The binder covers a mostly hydrophobic surface of a thioesterase domain-containing protein, made up of an exposed beta strand, the helices beside it and the end of the chain.

Target sequence: MAAEAPQFNLIGYSYGSLLAAQTAWSYARNGHPVDHLVLIGSPIDGDFLSDLKRHRLIRKTSVIDLTQYGDPIHAGMTQAELMEAAPQLGKQFVAGKGEGHFYYAHVVKDSPKRWAALAKQVVAEGLQ

Starting minibinder, 64 residues: QSYTPAEVAFADEEDAEDPIVDDDGLTVYVYRLGDNPDNLALNIRNPKTGRKNVIAIIVDPSDL

Modelled complex:
Amino acid sequence: MAAEAPQFNLIGYSYGSLLAAQTAWSYARNGHPVDHLVLIGSPIDGDFLSDLKRHRLIRKTSVIDLTQYGDPIHAGMTQAELMEAAPQLGKQFVAGKGEGHFYYAHVVKDSPKRWAALAKQVVAEGLQ
Amino acid sequence: QSYTPAEVAFADEEDAEDPIVDDDGLTVYVYRLGDNPDNLALNIRNPKTGRKNVIAIIVDPSDL
């Protein structure tokens, strides 16, 4: 078995993606590499996303939008767009049915299959 | 020493569920994060490397 250096990866979903991004930024600014940053269903600001992607110590930043499931949020959106999305987000949250933005967050009958698929997608970005 | 979101991404497992094993043997353990039922950690074990990664699923209606 070949010895490989372990990766330091940060993966977050929704608000968790903003926390993951801020952590990656803090580590990189203090000289600590981040091998993969993965942002899922993220409302991250476009300027901040650009800064993360340009930082030499954040080696790869991957975005997984959930718009195919009806999420009104996408990475890089403006604050105005986010404010306009808030009613639909609230409706999806209250419904509790794993719709749109909450496709992977609400616990529904299909959740095990959804979580497995998300895990595969994330690992496919190059995470070990 | 400051607290960082990385600590959330590697949060301790509470209310662990039975693992989910996909067709390729990728193992997913699901844990609740705190008291919010929609906040989860997905601990992903890669069978080829034996390594673990965590997806921090944190949704908070007050932030949206």

All structures and changes in binding described here come from computation, and none has been measured.

At the start, the binder's fourth strand runs along the target, with A56 and I58 making backbone hydrogen bonds to target I11, Y13, Y15 and G16. Its other strands lie against the target helix bearing W115, A119 and K120.

The first step makes two swaps in the binder, R51->I and I55->F. R51 hydrogen-bonds to the backbone of target E4 and A5 and touches P6 and Q128, while I55 sits among target I11, L118 and V122. Carrying both, the binder forms a far weaker predicted interaction than the starting design. I51 keeps only target Q128, F55 trades target V122 for I40, and backbone bonds to target I11 and Y13 are lost. The ring may be prying the strands apart.

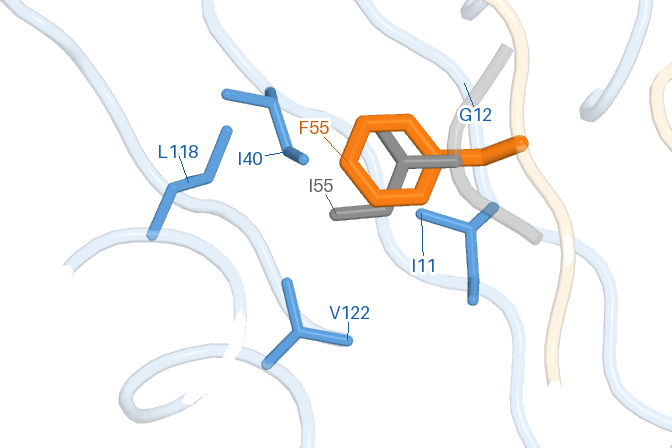
Binder I55->F near target I11, I40, L118 and V122, with the old side chain gray, the new one orange and target residues blue. The close-ups each come from a single predicted structure, whose polar contacts are dashed; only those that persist from model to model count as bonds in the text.

Next come A56->L and V59->P. A56 binds through its backbone, and V59 touches target Y13, F102 and A105. I'd call the pair neutral for predicted binding, and it is not kept. L56 preserves the backbone bonds, which probably matters more than P59 giving up target Y13.

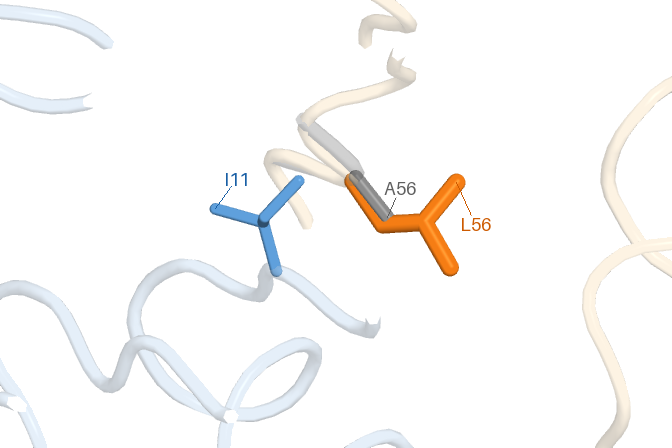
Binder A56->L beside target I11.

Step three tries L42->V and N53->G. L42 rests on target W115, while N53 hydrogen-bonds to target N9 and the Q128 backbone and touches I11 and L127. Should the binder carry these swaps, its affinity is expected to fall, so the starting design stays. Both shorter residues only graze the target, and glycine has no side chain to hydrogen-bond with. Either loss could be responsible.

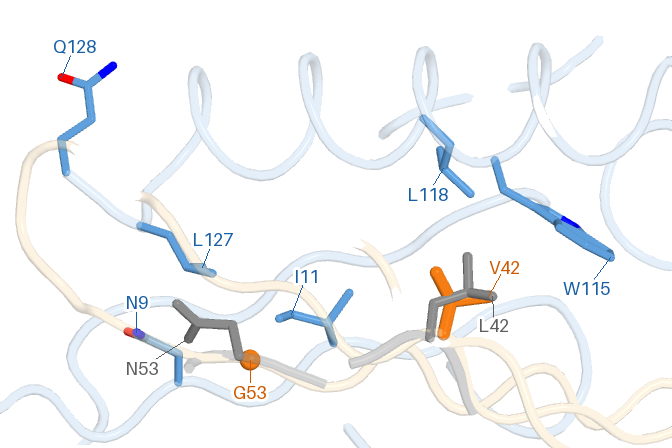
Binder N53->G and L42->V with target N9, I11, W115, L127 and Q128.

Step four combines R51->G, at the arginine that reaches both ends of the target chain, with A56->L in the paired strand. With these, the binder forms a stronger modelled interaction and becomes the best design so far. G51 just brushes target Q128, and L56 keeps the same backbone bonds. No new contact explains the gain, though glycine might ease the backbone's entry into the strand.

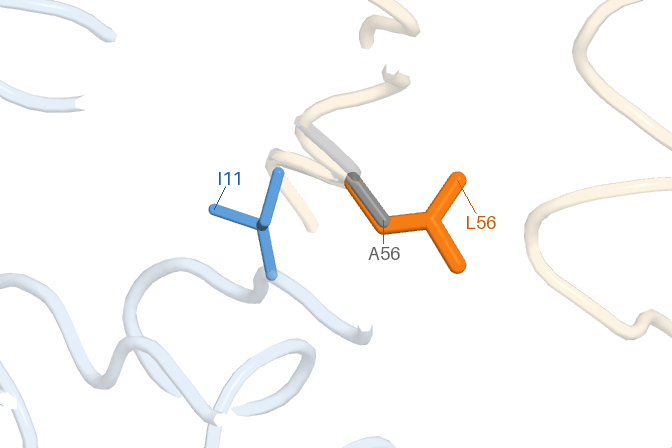
Binder A56->L next to target I11.

On that background come D38->E and L56->Y. D38 lightly touches target F93, A105 and H106, and L56 pairs with target I11 and Y13. I'd call this step neutral in the prediction, and the best design so far stands. E38 settles against target H106, and Y56 retains the pairing, suggesting that the backbone does the work there.

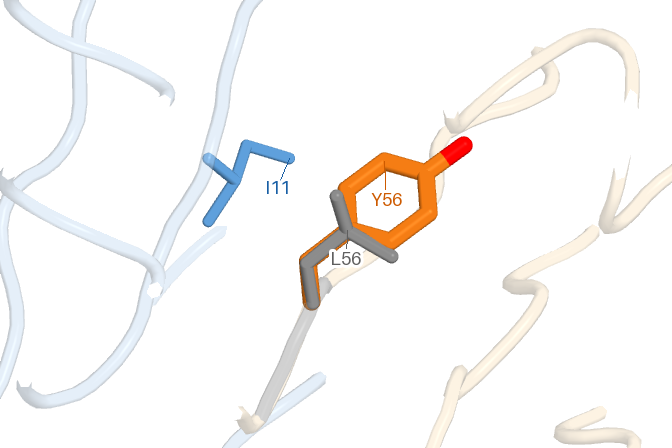
Binder L56->Y beside target I11.

Step six makes L40->V, at a residue lying on target W115, and L56->F, again in the paired strand. Should the binder carry both, its computed affinity holds steady, and neither is adopted. V40 scarcely reaches the tryptophan, while F56 keeps the backbone bonds. Binder I55 regains target V122, which may offset the lost packing.

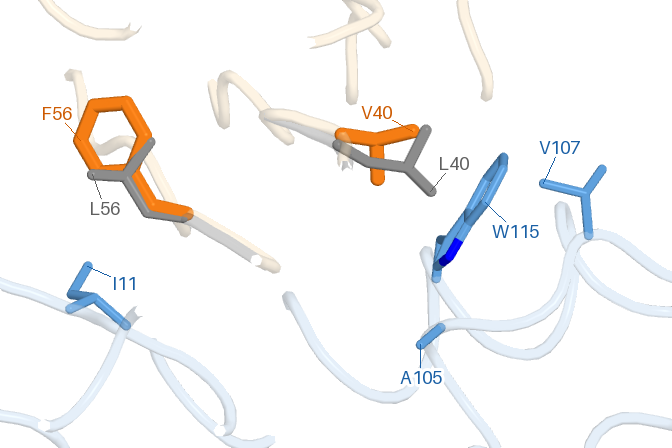
Binder L56->F and L40->V with target I11, A105, V107 and W115.

Step seven brings P5->V and I57->W. P5 has no stable contact in the best design so far, and I57 lies against target Y13 and A105. The resulting interaction is predicted to be far weaker. V5 finds target L19 and W57 adds target Y104 and L118, but binder I58 loses its backbone bond to target Y13, and binder L40 leaves target W115. The bulky indole plausibly wins its contacts by displacing its neighbors.

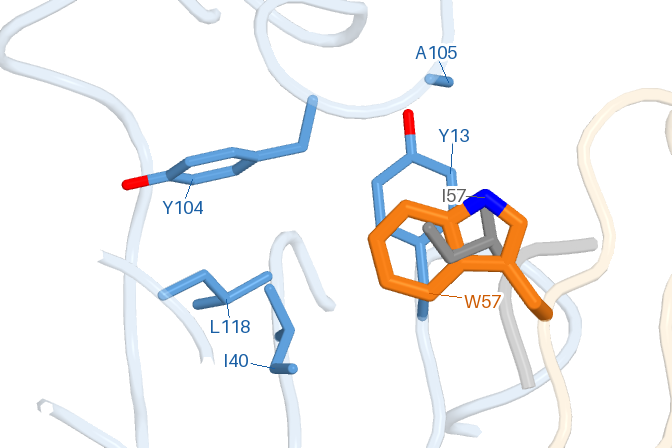
Binder I57->W among target Y13, I40, Y104, A105 and L118.

D38->V and L42->W follow, changing the loop residue near target F93 and the leucine on target W115. I'd call this pair a heavy loser for predicted binding. V38 meets target F93, and W42 spreads across target Y104, W115 and L118. Meanwhile binder L40, I55 and I57 lose target W115, L118 and A105, respectively, so a large ring again seems to crowd an already filled core.

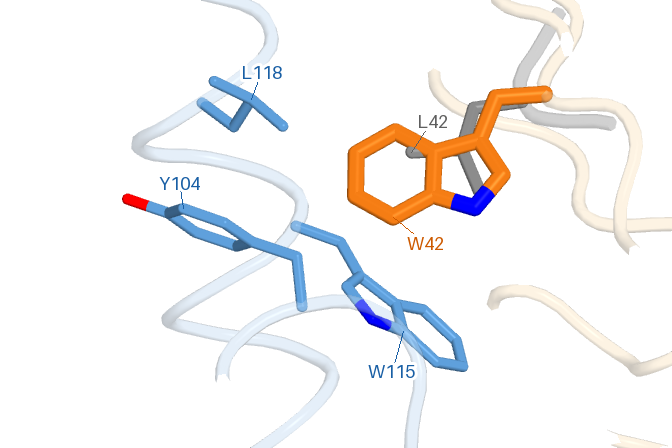
Binder L42->W with target Y104, W115 and L118.

Step nine pairs T49->Y with V54->W. T49 contacts target Q128, and V54 only skims target I11. With these in the binder, affinity is expected to fall sharply. Y49 adds target A3, W54 still only skims its neighbor, and binder N46 loses target Q128. These modest changes do not explain so large a drop.

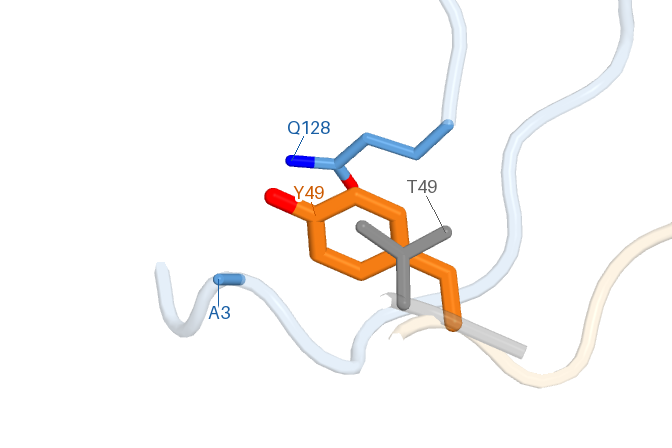
Binder T49->Y near target A3 and Q128.

Step ten introduces I20->Y and V59->Y. I20 touches target P112 and W115, and V59 touches target Y13 and F102. Carrying the tyrosines, the binder forms a weaker modelled interaction than the best design so far. Y20 exchanges target W115 for A116, and Y59 leaves target Y13 while gaining F93 and H101. The new partners may be poor substitutes for those central aromatic rings.

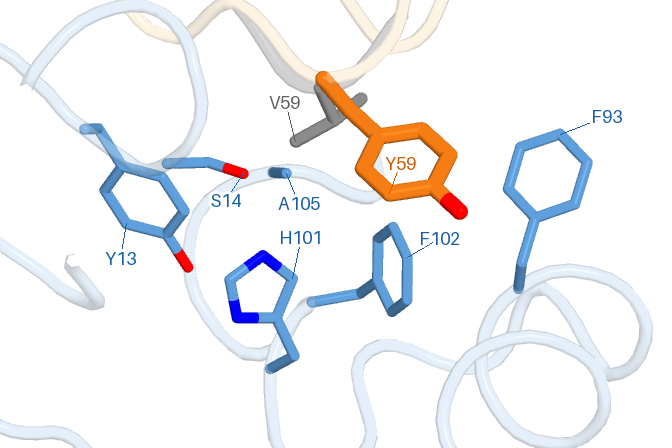
Binder V59->Y with target Y13, F93, H101 and F102.

Next are N53->A and P61->F. N53 hydrogen-bonds to target N9 and Q128, and P61 leans on target Y15. On the prediction, I'd call this a loser by a wide margin. F61 keeps the same partner, but A53 makes neither hydrogen bond and hardly reaches target I11. The missing bonds are a likely cause, although replacing proline may also loosen the binder's tail.

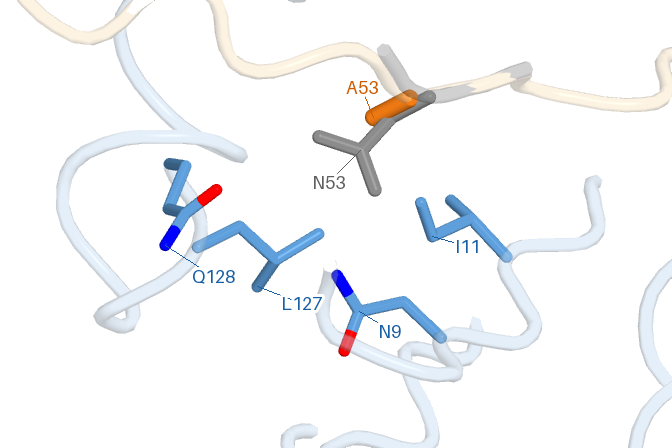
Binder N53->A with target N9, I11, L127 and Q128.

Step twelve tries L26->I and N53->E. L26 covers target K120 and V123, and N53 bridges target N9 and Q128. Should the binder carry these, its predicted affinity falls. I26 keeps only target V123, while E53 still bonds to target N9 but not to the Q128 backbone. A charged carboxylate cannot donate a hydrogen bond as an amide does, which may account for part of the loss.

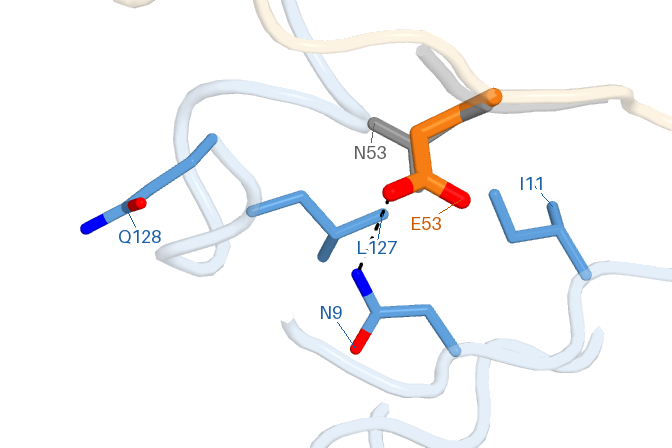
Binder N53->E with target N9, I11, L127 and Q128.

Step thirteen makes Q1->Y, at a terminus with no lasting contact, and V59->M, beside target Y13 and F102. The computed interaction roughly matches that of the best design so far, which stays. Y1 reaches target Y15 and L19, and M59 adds target S14 and A105 while keeping its old partners. Extra contacts from these loop positions appear to be worth little.

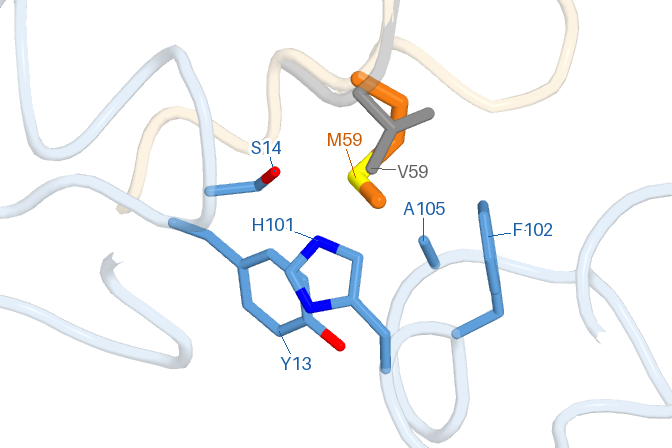
Binder V59->M with target Y13, S14, F102 and A105.

Then come N53->Q and V54->A, lengthening the amide that bonds to target N9 and Q128 and trimming the valine near target I11. I'd call them a loser for modelled binding. Q53 keeps both hydrogen bonds and A54 stays marginal, but binder N46 and T49 lose target Q128. The longer amide may nudge the target's tail away, or alanine may support the strand less well.

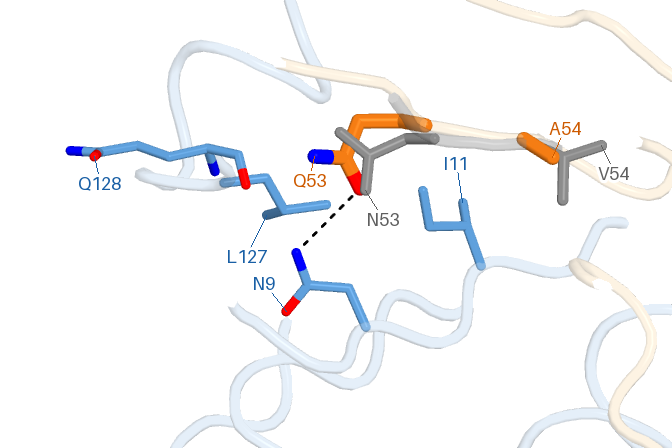
Binder N53->Q and V54->A with target N9, I11, L127 and Q128.

Step fifteen combines D35->E and L40->R. D35 has no consistent target contact, and L40 lies on target W115. With both in place, affinity is predicted to rise, and this becomes the best design so far. E35 still has no steady partner, R40 stays on the tryptophan, and binder I55 regains target V122. Arginine can lay its long chain and positive charge against an indole, a plausible benefit, but neither swap is tested alone.

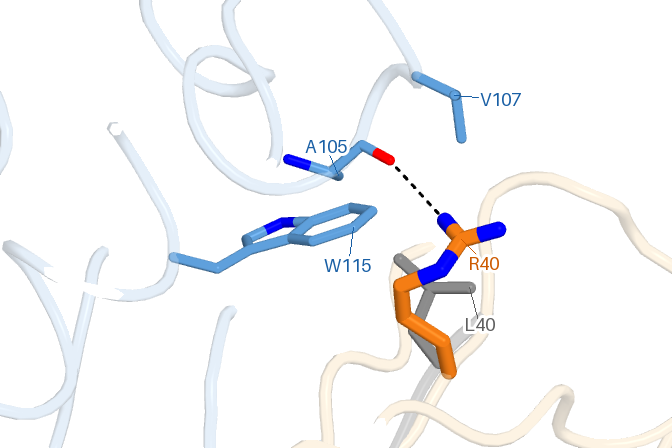
Binder L40->R with target A105, V107 and W115.

Step sixteen applies I20->A and L42->V to that design. Both old residues touch target W115, and I20 also meets target P112. Carrying these swaps, the binder forms a weaker predicted interaction, so they are dropped. V42 still reaches the tryptophan, but A20 has no stable contact and binder I55 loses target V122. The smaller side chains probably leave the helix underpacked.

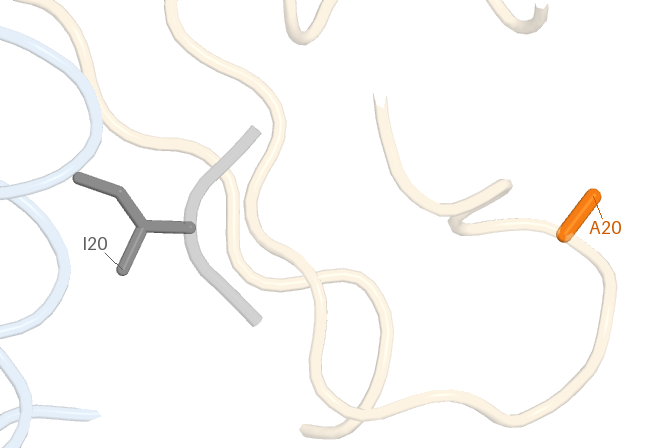
Binder I20->A, with the old binder laid onto the new pose.

The best design overall comes from step fifteen and carries D35->E, L40->R, R51->G and A56->L. It is predicted to bind far better than the start, with a confidently modelled interface.

Final sequence: QSYTPAEVAFADEEDAEDPIVDDDGLTVYVYRLGENPDNRALNIRNPKTGGKNVILIIVDPSDL

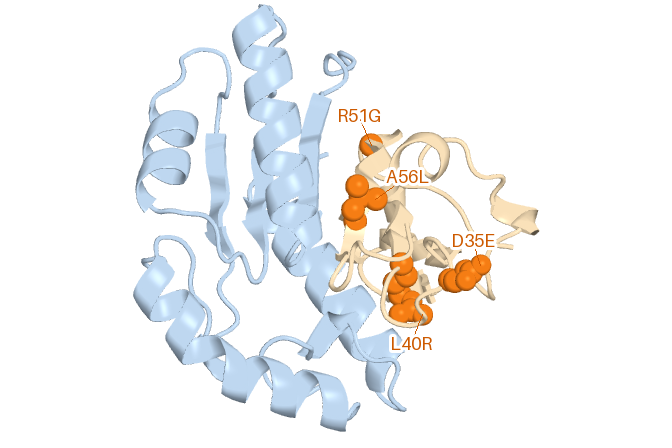
The final complex, with the target pale blue, the binder pale orange and side chains that differ from the start as orange spheres.

The predictions favor a binder whose residues 56 and 58 keep their backbone bonds to the target stretch from I11 to G16. Position 56 accepts leucine or an aromatic ring. The core favors medium aliphatic side chains: binder I55 against target I11, L118 and V122, binder I57 against target Y13 and A105, and binder I20 and L42 around target W115. Valine, proline and methionine all appear tolerated at binder position 59.

At the edges, the favored design keeps binder N53 bonded to target N9, binder N46 and T49 on target Q128, binder L26 on the helix, and a salt bridge from binder D24 to target K120. Binder G51 and R40 are worth retaining, each with its companion swap. Since all swaps come in pairs, the cautions are inferences: avoid large rings at binder positions 42, 55 and 57, avoid replacing N53 or I20, and distrust new contacts that come at the cost of strand pairing.